# Interface mutations in a minibinder against the head decoration protein

The target was the head decoration protein, with the sequence: MANLTNTNNDLGSVILQDAEFRDELLTLAGADTLLEGTILARSTASDKLVIFVKGGSTAGNGVPKAVLTYQVVAAGAGDVSVRAMVGGAVRKERLVIDADGDDSNVDAVVLDQLRDYGITSTDVQELNILDNA

The starting minibinder had the sequence: SREFKRRFYRKAKIARREYKKRVKGKGVNFMRLIARVVNLIEEEGLSKEEILQFLENHKERYKGYENYQIALELMEELIEEFFQ

Modelled complex:
């Protein structure tokens, strides 16, 4: 694949460092567009990825397991092949809970759960403190 | 198109005002939902019926998220009225 020069490279993707990926199927209920940074869960019913629902209780959809690192467009219901981030470090402010379209409900509980599954998070102020120390 | 967005956002502003009256505590950003629907219409080419199905899918997926349910109901009303 040819490298594309893209000014968005300078604005900070959801990936901070050391990203680990798996090829997975993501099940969607219909046509949709999912943003970079969308948190995903693993369905205990199908063993496929589904959209993470904060507070969800449907087949494990309330437990974060992975993060999308690019936009996903689905034309209809069914499975979409994705390369999901399953480990490494993310920028907290770039995480997305699908219903919100942003990180506004990504709280310490969600971050702790992500960390339990190998995805750590950092915000810009913590990075600045570490750089100065 | 610019004319579509102008007309849609004008009506969406009324729906946003109603959303603000009904939401309890912290809710979704209604303008983000509006932008998401506009993208589905203009960039992904979804029909009125496909947008209504997207809204129904979200109502089911997020049925425990009361404030999002309010936003989805108001968006459904907006879509029904706008595309009559």

All structures and outcomes described here were computed, and none rests on a measured affinity.

1. Predicted binding after R36A/R61H was much weaker than that of the starting design, which served as the first reference. Binder residues R36, in helix 2, and R61, in helix 3, had each formed salt bridges with target D32 and D98. The candidate could not be placed reliably on the target. Alanine and a mostly neutral histidine probably left these acidic residues without counter-charges, although the two effects were not separated.

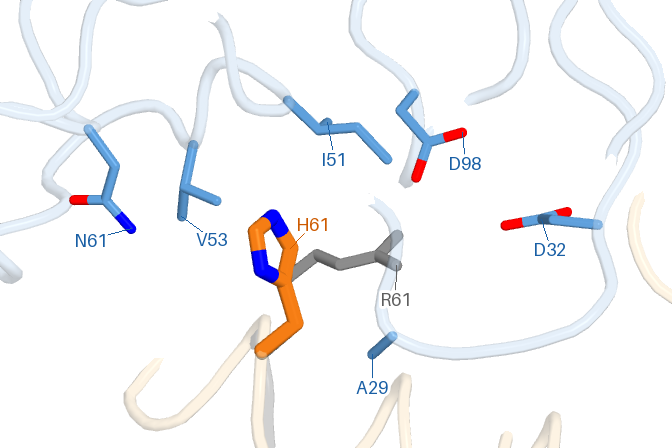
R61H is overlaid on the reference pose near target D32 and D98, with the old side chain in gray, the new one in orange and target residues in blue. Each close-up shows one of several predicted models, with close polar atoms joined by dashes; the text follows the consensus of the predictions, so the two can differ.

2. When Y62R was assessed, the candidate was predicted to bind far less strongly than the reference. In helix 3 of the binder, Y62 had rested against target V53, D98 and A99 and hydrogen-bonded to D98. No dependable complex emerged with arginine. A positive charge might seem suited to an aspartate, but this site appeared to need the flat ring and hydroxyl of tyrosine.

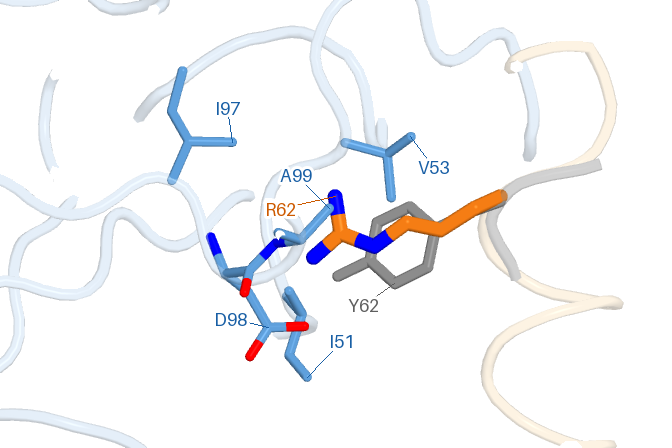
Y62R is shown on the reference pose beside target V53, D98 and A99.

3. For F54A/R61K, the result was much poorer predicted binding. Binder F54, in helix 3, had lain against target D32, while R61 had supplemented its salt bridges by touching target I51 and V53. The candidate's binding mode was uncertain. Since lysine kept the charge, the loss presumably came from removing the phenyl ring, the forked guanidinium group of arginine, or both.

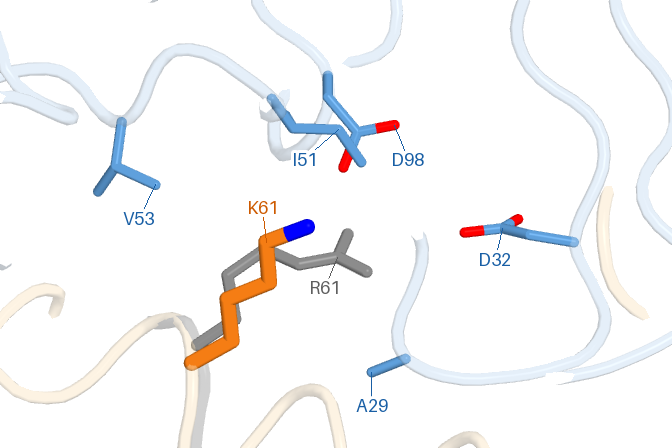
R61K is superimposed on the reference pose among target D32, I51, V53 and D98.

4. Modelled binding after R61I/Y62R was much weaker, and no credible pose was found. The mutations removed both of the binder's helix 3 side chains that had bonded to target D98. An arginine one position along evidently could not replace that arrangement, and because Y62R had been damaging alone, the cost of R61I remained unknown.

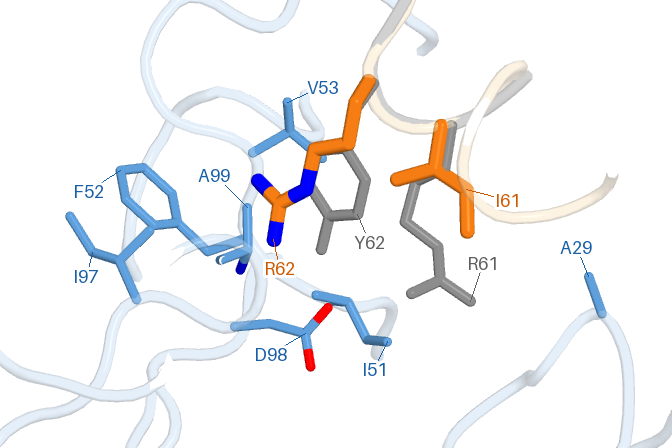
R61I and Y62R are laid onto the reference pose near target I51, V53, D98 and A99.

5. Assessed against the target, the R36Y candidate was expected to bind far less strongly than the reference. Binder R36 had paired with target D32 and D98 and also hydrogen-bonded to the D98 backbone. With tyrosine, the model settled on no clear interface. This single mutation suggested that a long, positively charged donor was needed here, and that bulk with a hydroxyl was no substitute.

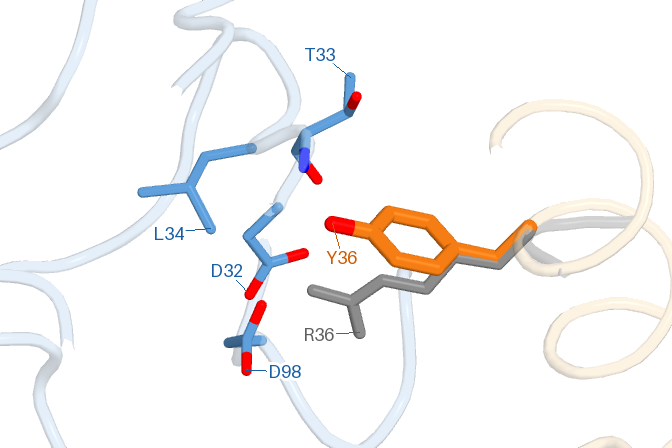
R36Y appears on the reference pose with target D32, T33 and D98.

6. With R32H, the outcome was poorer predicted binding. From helix 2 of the binder, R32 had contacted target G101 and D102 and made a salt bridge with the latter. The new contacts could not be assigned with confidence, but histidine, shorter and largely uncharged, was probably less able to reach this target loop.

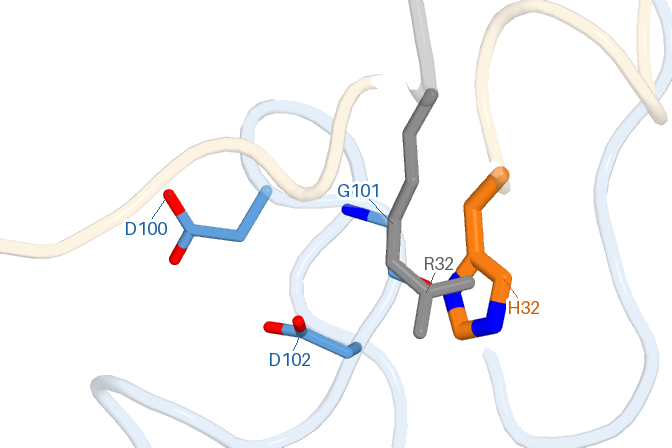
R32H is shown beside target D100, G101 and D102.

7. Computed binding after E44N/F54D was weaker, with no trustworthy placement of the binder. Binder E44, in helix 2, had touched target V73, and F54 had met target D32. An aspartate at position 54 would bring like charges together, a plausible cause of the decline, although E44N was not tested separately.

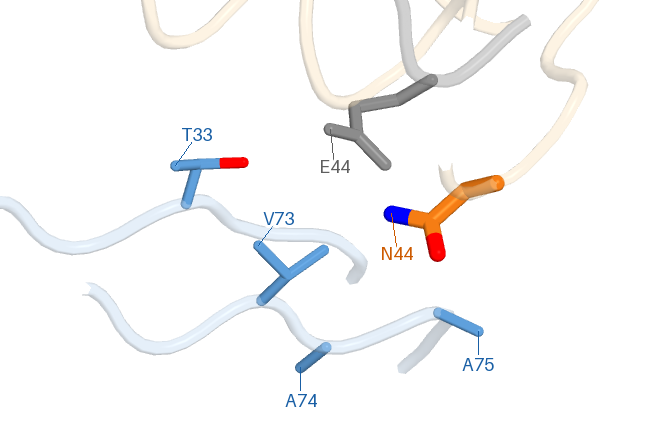
E44N is shown near target V73, A74 and A75.

8. On assessment, I34A/E43Q was predicted to bind far more strongly than the reference. Neither of these helix 2 residues had previously made a steady contact. Binder A34 still made none, but Q43 now lay against target V73. Elsewhere, binder N29 gained a backbone-to-backbone hydrogen bond with target D100, R32 reached target L35, and R36 gained a backbone hydrogen bond with target T33, while binder L46 and N57 left target A31 and A29, respectively. Removing a negative charge may have eased the approach to an acidic surface, and the smaller A34 may have let the helices resettle, but neither mutation could be credited alone. Both were carried forward in the new reference.

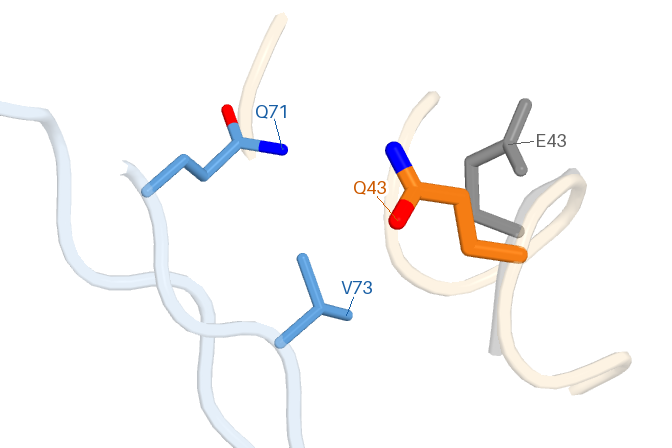
E43Q is shown near target Q71 and V73, with the previous binder laid onto the new pose.

9. For N29Y, the prediction was much poorer binding than that of the new reference. Binder N29, in a loop, had bonded through its backbone to the backbone of target D100, and the candidate had no well-defined pose. Tyrosine has the same backbone groups, so the contact alone did not explain the loss; the ring may have crowded the site or altered the loop's shape.

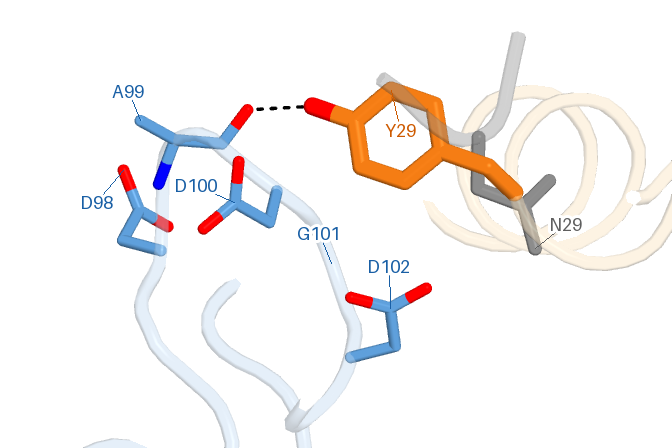
N29Y is shown alongside target A99, D100 and G101.

10. Predicted binding after Y65R/Y68R was much weaker. Binder Y65, in a loop, and Y68, in helix 4, had both leaned on target A99, and Y65 had hydrogen-bonded to target D100 and N105. No reliable complex was obtained. Flexible, charged arginines probably covered the small nonpolar alanine less well than the rings had, despite the nearby aspartates.

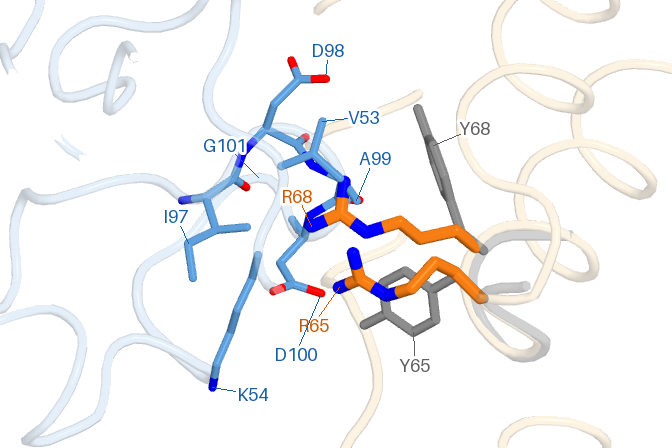
Y65R and Y68R are overlaid on the reference pose around target D98, A99 and D100.

11. When L46F/Y68V was evaluated, its modelled binding fell far below that of the reference, and its position on the target was unresolved. The binder's loop residue L46 had by now been in contact with target A75, and Y68 with target A99. Phenylalanine may have been too large for the first site, or valine too short for the second.

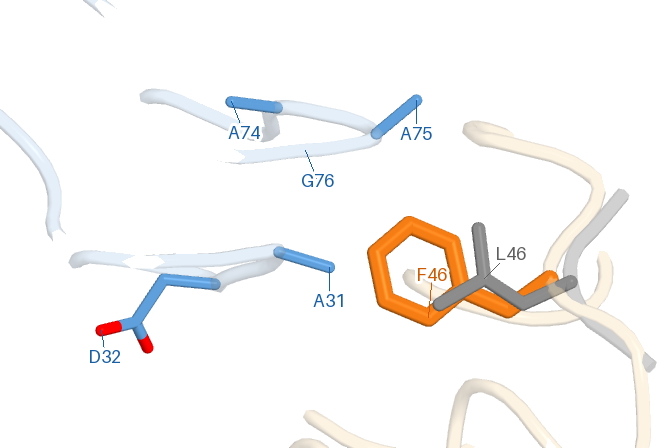
L46F is placed on the reference pose near target A31, A74 and A75.

12. In the case of Q43M, predicted binding was much poorer. Binder Q43 had sat against target V73, whereas methionine yielded no convincing pose. A nonpolar side chain should suit valine, so that contact did not account for the result. The neutral, polar amide may have suited this position better than either methionine or the original glutamate.

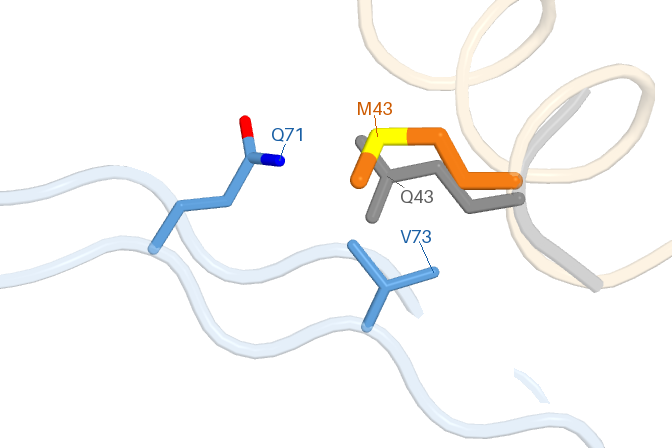
Q43M is superimposed on the reference pose beside target Q71 and V73.

13. Computed binding after R32S/Y65H was much weaker, and the interface could not be defined. In the reference, binder R32 had lain along target L35 and G101 and hydrogen-bonded to the G101 backbone, while Y65 had engaged target A99, D100 and N105. Both replacements were shorter, and either may have fallen short of these partners.

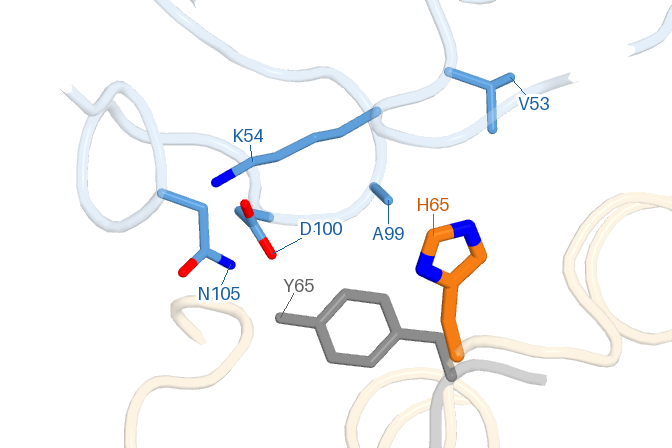
Y65H is shown with target A99, D100 and N105.

14. Evaluation of F54Y indicated far weaker predicted binding than for the reference. The ring of binder F54 had rested on target D32, and adding only a hydroxyl left no dependable pose. There was perhaps no room for that group beside an aspartate already engaged by the binder's arginines.

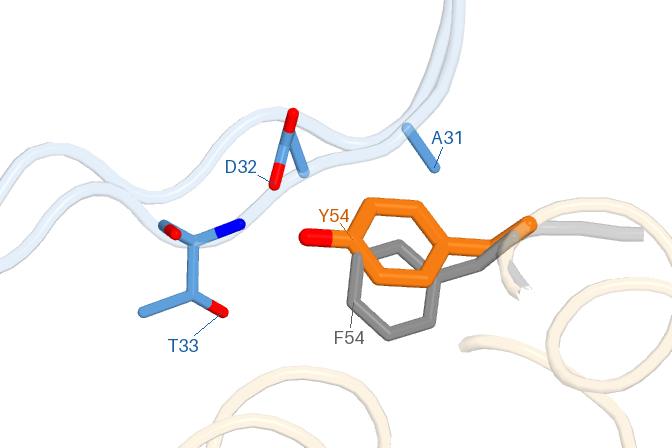
F54Y appears on the reference pose next to target A31, D32 and T33.

15. With I14E/G45P, the result was much poorer modelled binding and an uncertain complex. Neither binder I14, in helix 1, nor G45, in the loop after helix 2, had touched the target steadily, so contacts offered no explanation. A charge replacing a hydrophobic residue, or a rigid proline replacing a flexible glycine, may have disturbed the binder's own fold.

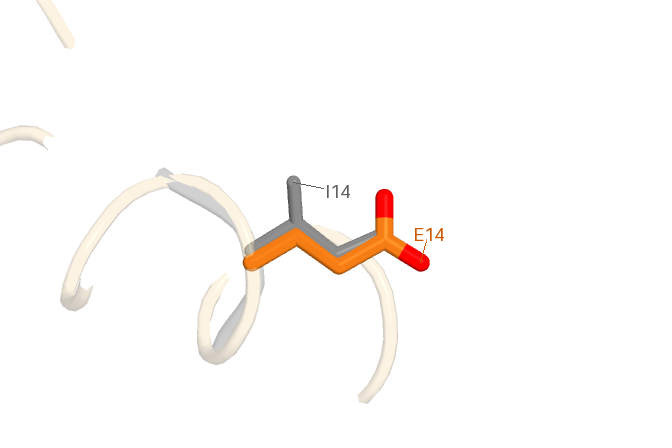
I14E is overlaid on the reference pose, with no target residue near enough to be drawn.

16. Predicted binding after L40M/E44Y was much weaker. In helix 2 of the binder, L40 had contacted target A31 and D32, whereas M40 met T33. Binder E44 had spanned target V73, A74 and A75, of which Y44 retained only V73. Further away, binder N29 lost its backbone bond to target D100, and R32 exchanged target L35 and G101 for D102. One or both replacements appeared to have shifted the helix, with effects along its length.

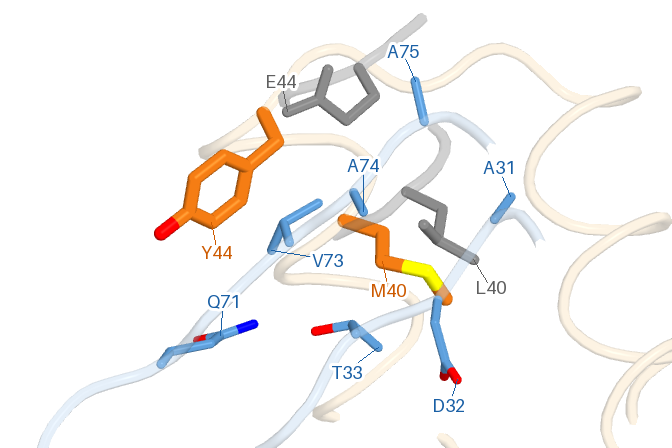
L40M and E44Y are shown among target A31, D32, T33, V73, A74 and A75.

17. The N39D candidate, once assessed, was expected to bind far less strongly than the reference. Binder N39, in helix 2, had hydrogen-bonded to target Q71, and no secure placement was found with aspartate. As the two side chains are nearly the same size, the likely cause was the lost amide donor or the added negative charge near an acidic surface.

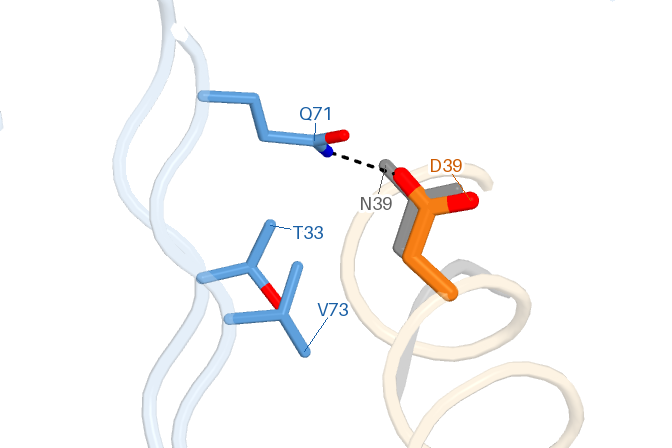
N39D is shown near target T33, Q71 and V73.

18. For K26N/Y62L, the outcome was much poorer computed binding, without a clear pose. The binder's loop residue K26 had touched target S104, and Y62 had covered target V53, D98 and A99. Leucine kept some hydrophobic bulk but could not hydrogen-bond to D98. This agreed with a preference for tyrosine, although K26N may also have contributed.

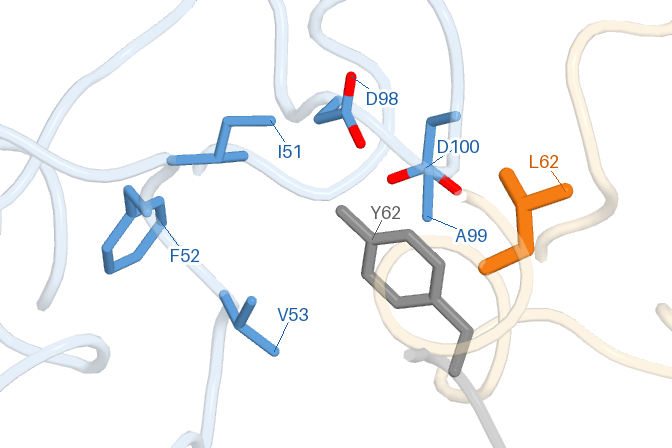
Y62L is laid onto the reference pose by target V53, D98 and A99.

19. Predicted binding after E44A was much stronger, and the mutation was carried forward. Binder E44 had contacted target V73, A74 and A75, whereas A44 touched only A75, so the gain did not come from broader contact at this position. A methyl group probably fitted this nonpolar patch without the cost of partly burying a carboxylate, and alanine also favors helix formation.

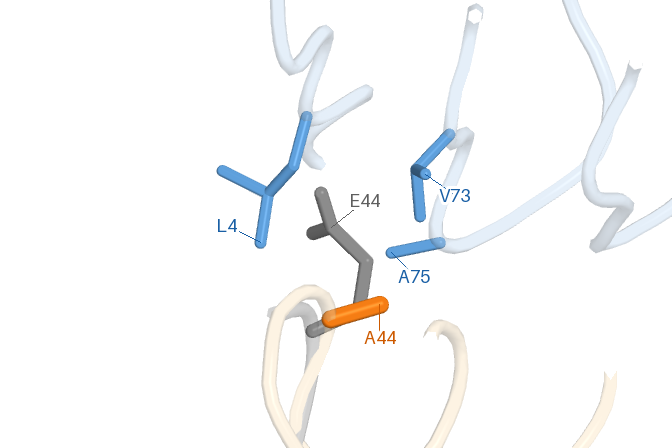
E44A is shown near target V73 and A75, with the previous binder laid onto the new pose.

The best design overall carried I34A/E43Q/E44A and was predicted to bind far more strongly than the starting design. Its sequence was: SREFKRRFYRKAKIARREYKKRVKGKGVNFMRLAARVVNLIEQAGLSKEEILQFLENHKERYKGYENYQIALELMEELIEEFFQ

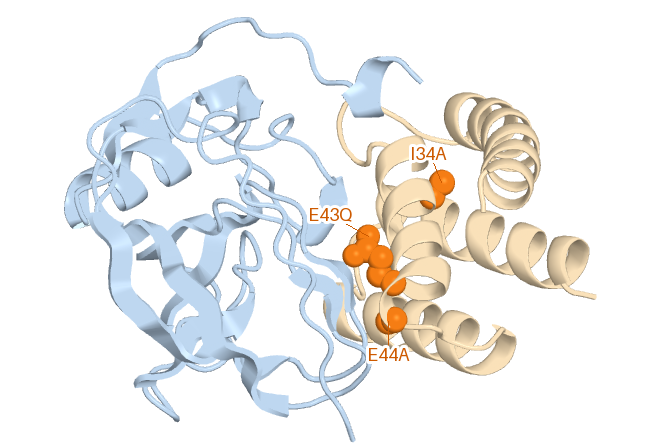
The whole final complex is shown with the target in pale blue, the binder in pale orange and the side chains that differ from the start as orange spheres.

Taken together, the predictions favored a binder that met target D32 and D98 with arginines at positions 36 and 61, supported by phenylalanine at 54, a hydrogen bond from H58 and tyrosine at 62. Single mutations supported the choices at 36, 54 and 62, whereas R61 was changed only in combination and H58 not at all. Along the target stretch from A99 to N105, the favored binder offered the backbone of N29, a long arginine at 32 and, on the evidence of paired mutations, tyrosines at 65 and 68. Facing target Q71 to A75, the predictions preferred neutral amides at binder positions 39 and 43 and a small alanine at 44, with leucines retained at 40 and 46. They disfavored acidic side chains on this face of helix 2, exchanging interface arginines for rings or tyrosines for arginines, and added bulk at positions 29 and 54.